Sequence variants of a minibinder against the peroxide operon regulator

The target was the peroxide operon regulator from Anaerotruncus, with the sequence: MERRNTKQRQLVLEVVRQHGGHISADEVYLKAREIDPSISRGTIYRNLKLLGQSGEIKQVRLPGADQFDVRTDRHDHLICKQCGRLVDVVLPYDEQLDRQLAAQSGCRIDSHQTLFDGLCPKCYARQNQKEEE

The starting minibinder had the sequence: GYYDYRGYDADAFRRVLNDMGITDRRTRRRLLRLFAGLFYIILNGDIEQSDAEVRRHLERAVAEAEDATADDKRAMRAFVDFLA

The predicted pose of the binder on its target:
Amino acid sequence: MERRNTKQRQLVLEVVRQHGGHISADEVYLKAREIDPSISRGTIYRNLKLLGQSGEIKQVRLPGADQFDVRTDRHDHLICKQCGRLVDVVLPYDEQLDRQLAAQSGCRIDSHQTLFDGLCPKCYARQNQKEEE
Amino acid sequence: GYYDYRGYDADAFRRVLNDMGITDRRTRRRLLRLFAGLFYIILNGDIEQSDAEVRRHLERAVAEAEDATADDKRAMRAFVDFLA
């Protein structure tokens, strides 16, 4: 029993590692079942939570389905409104935004993460073709 | 999400509901009210609990929901089926 729980957590970690990018919980579940057909989604969620708490993976919070990655360095994202792909955004952390919001709102601002809404390059190019209508 | 929501893990619950595609705020609040404590135990519980025990607890919560509408029970059953 204890070995099964350790094996399931290692399986989940290896699935995230082998993906090599952002992976959703549902994709982790489907890949994990190819190896352990008895694994439940509840087990997937529990192990993703444990791995995130240990720092072995990073959870990216999204309005829709969250995604996971073994890459744990801080960076921002754009979510494509058309296809849902998560695009990495490389921007310096803007500490002045925290200070401005604290001054304006009276809140204590500990940090922020920026999720941009827009179109990925492929969907943007496709939409430009449609706008010729 | 805020952790002070009665000791349950609001972020983990939000994640599951989002993955199920449940966006209706009324349905989400009802599922939270009906499952909050049990869901916390499931996601943060003792590693010695089996998946069968977790499913049994979820199904008992569905059966014991005395004030749930038919729509609520359908959403609750979908939630259980999704996790198991």

All structures and binding effects described here were computed, and none was measured.

Trial 1 took the starting binder as the template and changed Arg15 to Lys in helix 1 and Phe82 to Ile in helix 4. Neither original residue had assignable contacts, because the template could not be placed reliably on the target. Predicted affinity was essentially unchanged, and the template stayed. Lys15 found no consistent partner and Ile82 only grazed target Arg41, so neither appeared to add much.

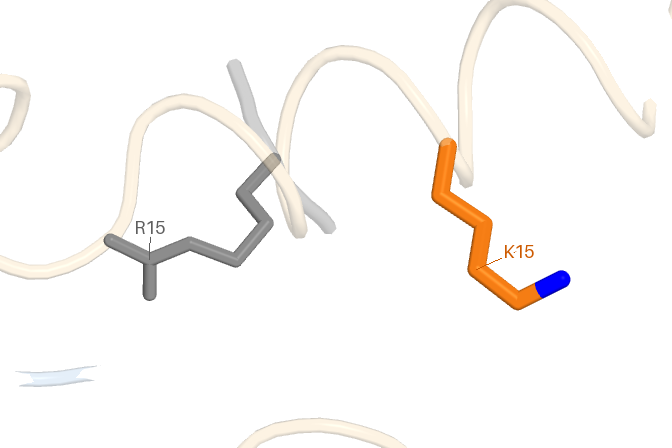
Arg15 to Lys, with no target residue near enough to draw; close-ups show old side chains in gray, new ones in orange and target residues in blue. Throughout, dashed lines are the polar contacts of just the one model drawn; the description keeps to bonds found in a majority of the models.

Trial 2 changed Asp11 to Gln in helix 1 and Asp51 to Ser in helix 3, again without known partners. The pair was predicted to be harmful. The variant's placement was also uncertain, so contacts could not explain the loss.

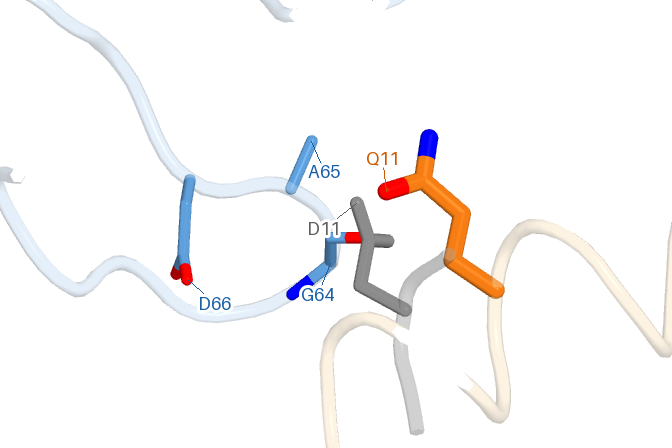
Asp11 to Gln, with target Gly64, Ala65 and Asp66.

Trial 3 changed Ile47 to Val, shortening a loop residue whose contacts were undefined. The substitution was predicted to be harmless but brought no gain, and the binding mode remained unresolved.

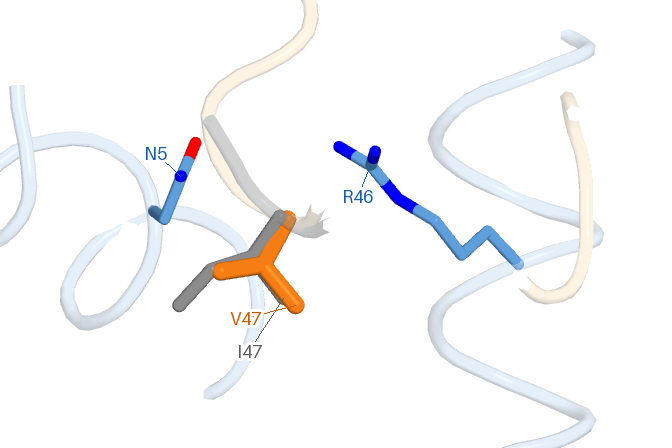
Ile47 to Val, beside target Asn5 and Arg46.

Trial 4 changed Tyr8 to Phe and Ala84 to Phe, both loop residues without established partners. Predicted affinity was much higher, and the variant became the template. Phe8 packed against target Tyr45 and Phe68 and made a backbone-to-backbone hydrogen bond with target Asp66, while Phe84 brushed target Ser40 and Gly42. A ring without a hydroxyl may have suited the aromatic patch better, although neither substitution was tested alone.

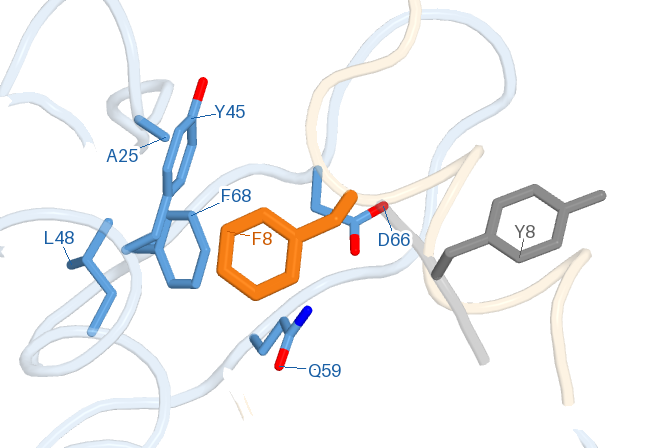
Tyr8 to Phe, among target Ala25, Tyr45, Leu48, Gln59, Asp66 and Phe68.

Trial 5 changed Gly45 to Leu at a binder loop position with no persistent target contact. This was predicted to be helpful and was carried into the template. Leu45 only grazed target Arg46, but binder Phe13 now packed against target Tyr45, and target Arg46 exchanged a salt bridge with binder Asp51 for a hydrogen bond to the backbone of binder Asp46. The benefit was probably indirect, perhaps from restricting a flexible loop.

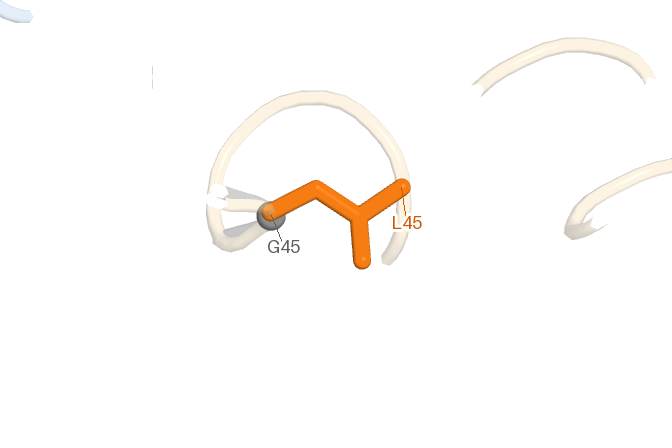
Gly45 to Leu, with no target residue near enough to draw.

Trial 6 changed Ala10 to Phe in helix 1 and Leu43 to Phe in helix 2. Ala10 had shared a backbone hydrogen bond with target Gly64, and Leu43 had rested against target Tyr45, Arg46 and Lys49. Predicted affinity was far lower. Phe10 kept the bond and added packing there, but Phe43 lost target Arg46, and binder Phe8 lost target Tyr45, Asp66 and Phe68. One or both bulky rings may have displaced Phe8.

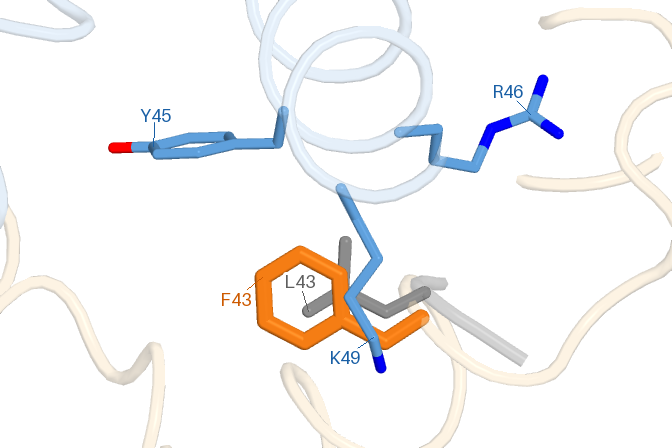
Leu43 to Phe, with target Tyr45, Arg46 and Lys49.

In trial 7, the substitutions were Leu45 to Ala and Phe82 to Tyr. The leucine had skimmed target Arg46, and the phenylalanine had lain against target Arg41. Together they were predicted to be harmful. Tyr82 added hydrogen bonds to target Arg41 and binder Asp51 regained its salt bridge, but binder Phe13 left target Tyr45. The new polar contacts apparently did not compensate.

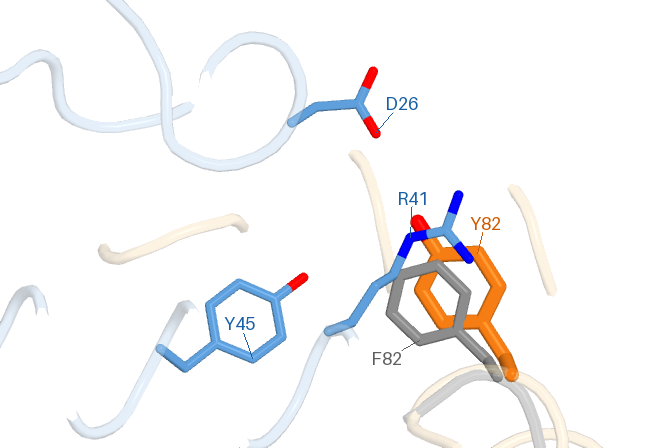
Phe82 to Tyr, with target Asp26, Arg41 and Tyr45.

Trial 8 paired Phe82 to Tyr, again beside target Arg41, with Asp11 to Arg. Asp11 had met target Gly64 through packing and a backbone hydrogen bond. The variant had much lower predicted affinity. Tyr82 bonded as before, Arg11 kept only the backbone bond, and binder Phe13 again lost target Tyr45. Comparison with trial 7 suggested that the long, positive Arg11 cost more than Ala45 had.

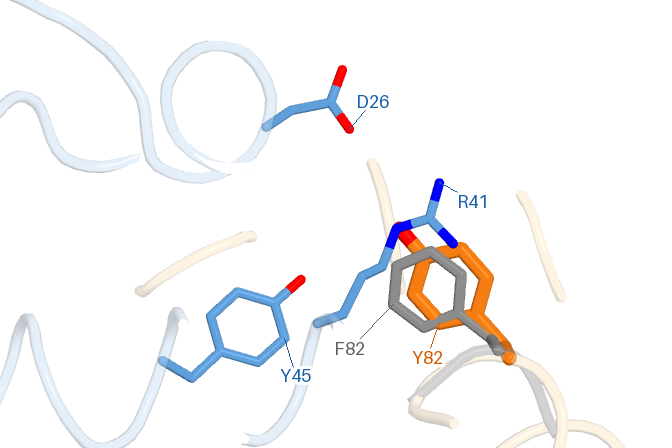
Phe82 to Tyr in trial 8, beside target Asp26, Arg41 and Tyr45.

Trial 9 changed Arg14 to Phe in helix 1, where the arginine had lightly touched target Pro63. This single substitution was predicted to be very harmful. Phe14 made no lasting contact, binder Asp11 lost its hold on target Gly64, and binder Phe13 left target Tyr45. Arg14 may therefore have helped to position helix 1.

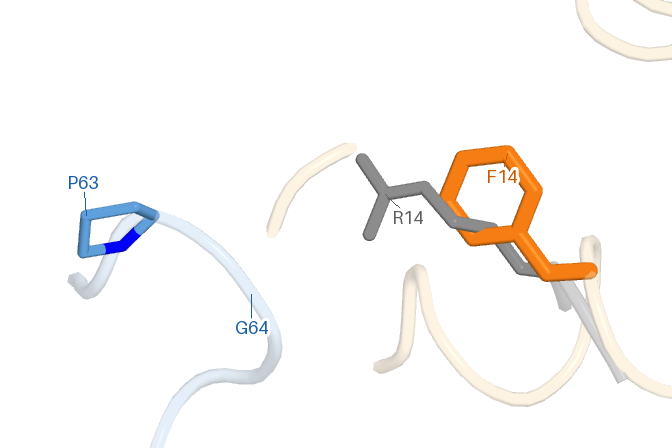
Arg14 to Phe, near target Pro63 and Gly64.

Trial 10 changed Phe82 to Gln and Leu83 to Trp in helix 4. Phe82 had packed against target Arg41, while Leu83 had touched target Tyr45 and formed backbone hydrogen bonds with target Arg41 and Gly42. Predicted affinity was sharply lower. Trp83 retained the leucine's contacts and added packing on the arginine, which Gln82 scarcely reached. Binder Asp11 and Phe13 lost their contacts, suggesting that the disturbance spread to helix 1.

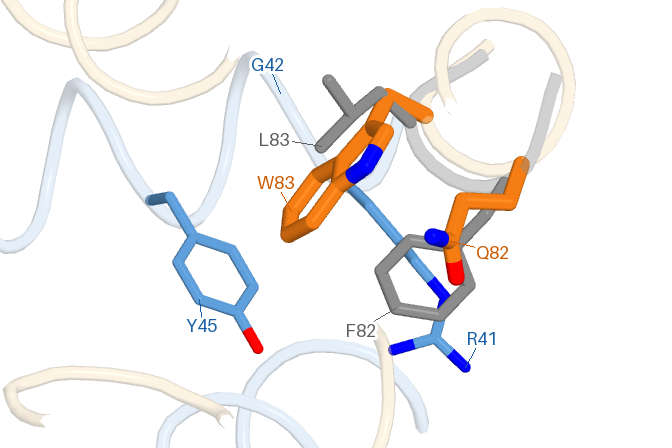
Leu83 to Trp and Phe82 to Gln, with target Arg41, Gly42 and Tyr45.

Trial 11 combined Ile47 to Phe with Asp51 to Thr. Ile47 had packed against target Arg46 and bonded through its backbone to target Asn5, and Asp51 had hydrogen-bonded to target Ser40 and Thr43. The combination was predicted to be strongly harmful. No reliable complex emerged, leaving crowding by the ring and loss of the aspartate's bonds as unconfirmed explanations.

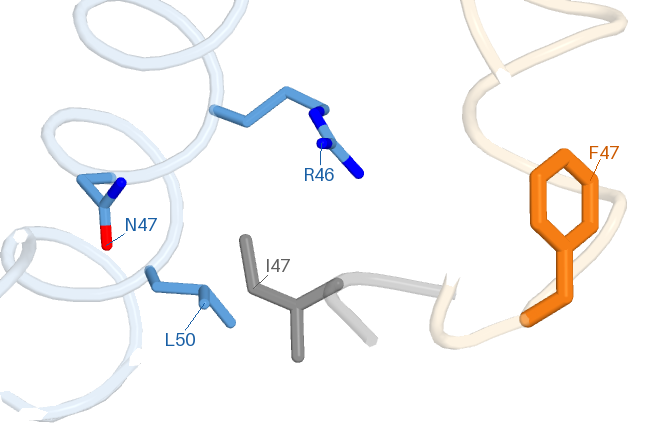
Ile47 to Phe, with target Arg46, Asn47 and Leu50.

Trial 12 changed Asp11 to Ala, beside target Gly64, and Ile42 to Leu in helix 2, where the isoleucine had contacted target Gly42 and Arg46. Predicted affinity stayed about level, and neither substitution was kept. Ala11 retained the backbone bond but lost its packing, while Leu42 added packing on target Tyr45 and a backbone hydrogen bond to target Arg46. The effects may have been small or may have cancelled.

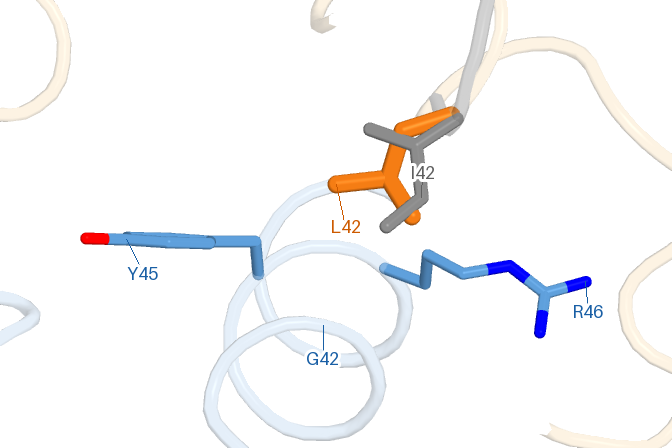
Ile42 to Leu, with target Gly42, Tyr45 and Arg46.

Trial 13 changed Tyr5 to Glu, in a loop where the tyrosine had hydrogen-bonded to target Lys49, and Asp11 to Asn, at the contact with target Gly64. The pair was predicted to be harmless, and the template was retained. Glu5 formed a salt bridge with the same lysine, and Asn11 preserved the aspartate's contacts. Binder position 11 thus seemed not to require a negative charge.

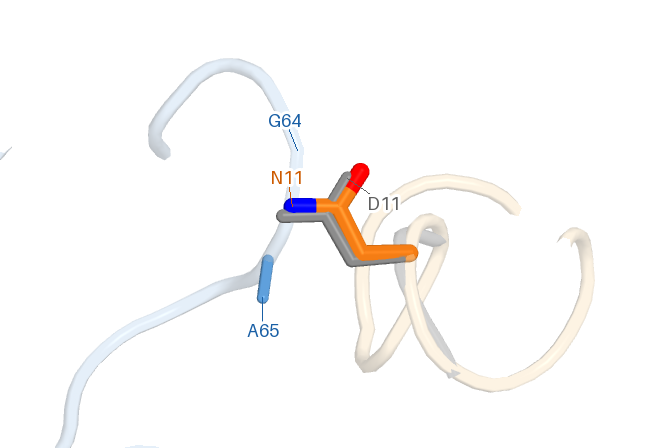
Asp11 to Asn, beside target Gly64 and Ala65.

Trial 14 changed Phe79 to Tyr at a helix 4 position without a regular target partner. Predicted affinity was lower. Tyr79 just reached target Tyr45, which binder Phe13 no longer packed against. The added hydroxyl may have disturbed this aromatic packing, outweighing a new salt bridge between binder Asp4 and target Arg61.

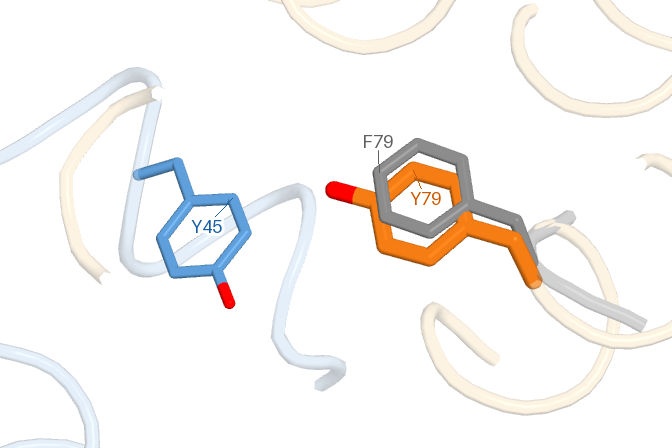
Phe79 to Tyr, near target Tyr45.

Trial 15 changed Phe8 to Arg and Phe82 to Arg. Phe8 had nestled among target Tyr45, Leu48, Gln59 and Phe68, with its backbone bonded to target Asp66, and Phe82 had leaned on target Arg41. Predicted affinity was far lower, and the binder could no longer be placed with confidence. Charge in a largely hydrophobic pocket and repulsion from target Arg41 were both plausible causes.

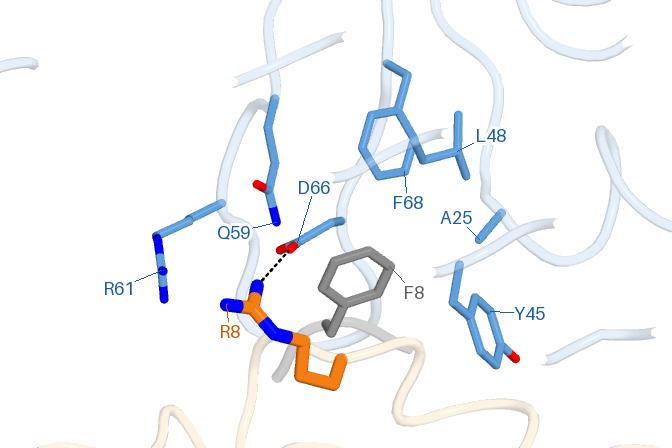
Phe8 to Arg, among target Ala25, Tyr45, Leu48, Gln59, Arg61, Asp66 and Phe68.

Trial 16 changed Phe13 to Ile in helix 1, replacing a ring that had packed against target Tyr45. The substitution was predicted to be very harmful. Ile13 made no stable target contact, and contacts elsewhere were unchanged. Hydrophobicity alone seemed insufficient here without the reach or flat face of the ring.

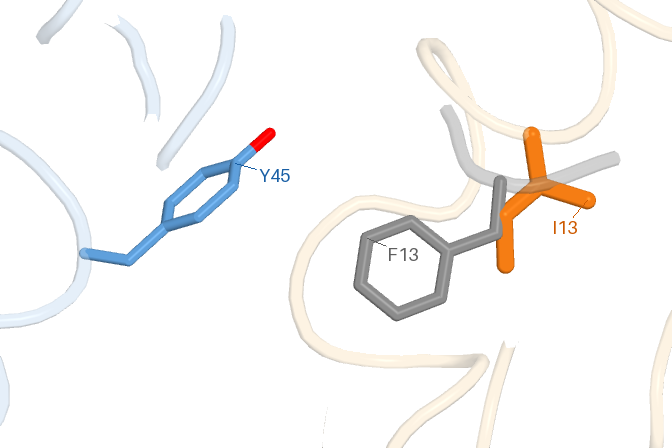
Phe13 to Ile, beside target Tyr45.

Trial 17 changed Leu43 to Val and Asp51 to Glu. The leucine had contacted target Tyr45, Arg46 and Lys49, and the aspartate had bonded to target Ser40 and Thr43. The result was lower predicted affinity. Glu51 kept those bonds, whereas Val43 lost target Arg46, as Phe43 had. Leucine's shape may have fitted best, although neither replacement was made alone.

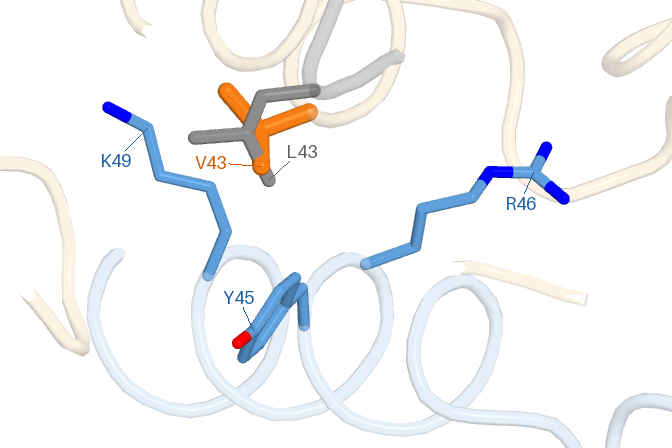
Leu43 to Val, with target Tyr45, Arg46 and Lys49.

Trial 18 combined Ile42 to Leu with Phe84 to Tyr. Ile42 had packed against target Gly42 and Arg46, and Phe84 had grazed target Ser40. Predicted affinity was higher, and both substitutions entered the template. Leu42 made the same added contacts as in trial 12, Tyr84 packed against target Ser40 and Gly42, and binder Phe82 reached target Tyr45. The backbone of binder Leu45 also bonded to target Arg46. A closer fit along this target helix probably contributed, but the gain could not be assigned to either substitution.

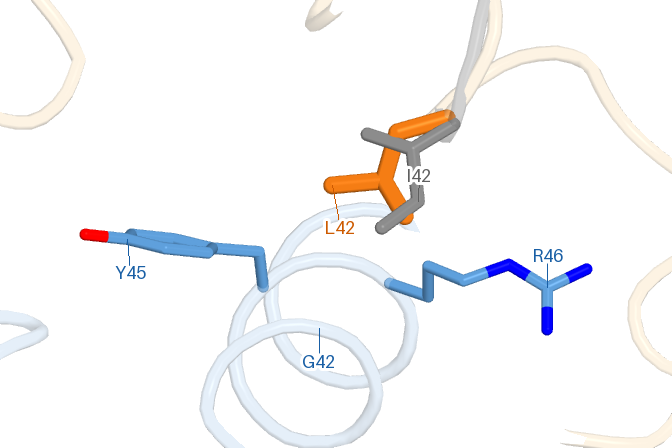
Ile42 to Leu in trial 18, beside target Gly42, Tyr45 and Arg46.

Trial 19 changed Ala10 to Thr and, in a loop, Gln49 to Ile. The original residues had hydrogen-bonded through their backbones to target Gly64 and Arg46, respectively. The pair was predicted to be strongly harmful. Both bonds gave way to glancing contacts, and binder Phe8 lost target Tyr45, Asp66 and Phe68. The same loss at Phe8 in trial 6 suggested that binder position 10 had little room for a larger residue.

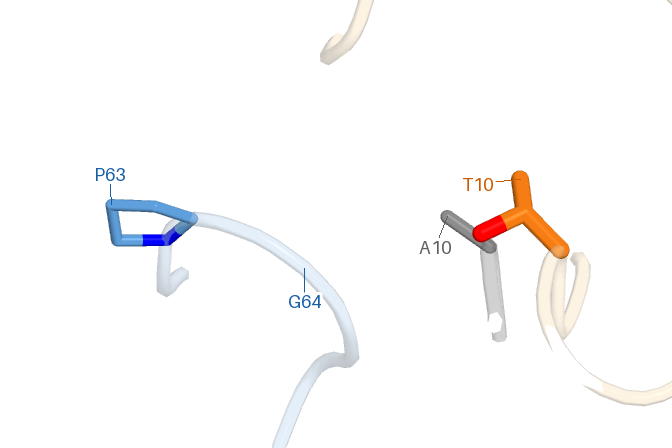
Ala10 to Thr, near target Pro63 and Gly64.

The best design overall came from trial 18. It differed from the start by Tyr8 to Phe, Ile42 to Leu, Gly45 to Leu and Ala84 to Tyr, and had much higher predicted affinity and a confidently modelled interface. Its sequence was: GYYDYRGFDADAFRRVLNDMGITDRRTRRRLLRLFAGLFYILLNLDIEQSDAEVRRHLERAVAEAEDATADDKRAMRAFVDFLY

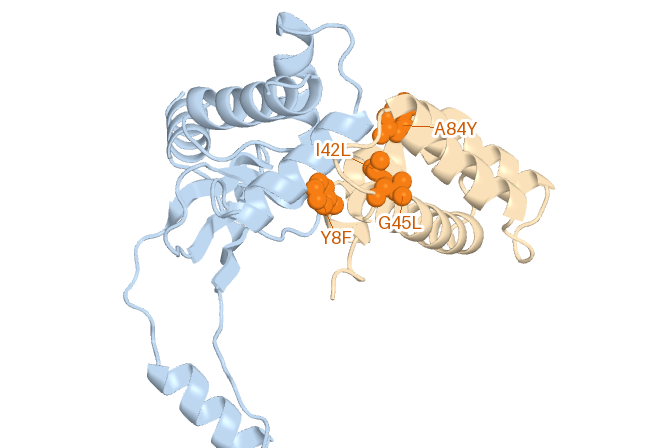
The final complex, with the target in pale blue, the binder in pale orange and side chains that differ from the start as orange spheres.

Taken together, the predictions favored a binder that surrounded target Tyr45 with well-fitted hydrophobic side chains. These included Phe8, which also reached target Phe68, and Phe13, whose ring could not be exchanged for isoleucine without a large predicted loss. Binder Phe39, Leu42, Leu43, Phe82 and Leu83 completed the cluster, and Tyr84 covered target Ser40 and Gly42.

Around this core, the favored design relied heavily on backbone hydrogen bonds: from binder residues 7, 8, 10 and 11 to target Asp66 or Gly64, from the loop after helix 2 to target Arg46, and from binder Leu83 to target Arg41 and Gly42. On the binder, the predictions supported leucine over glycine at 45, arginine over phenylalanine at 14 and phenylalanine over tyrosine at 79, although each had little direct contact. Paired substitutions gave less certain support for a small residue at 10 and a hydrogen-bond acceptor such as aspartate at 51. They also argued against arginine at 8, 11 or 82, polar replacements for Phe82, and bulkier rings at 43, 47 or 83. Added polar contacts were not favored when packing on target Tyr45 was lost alongside them.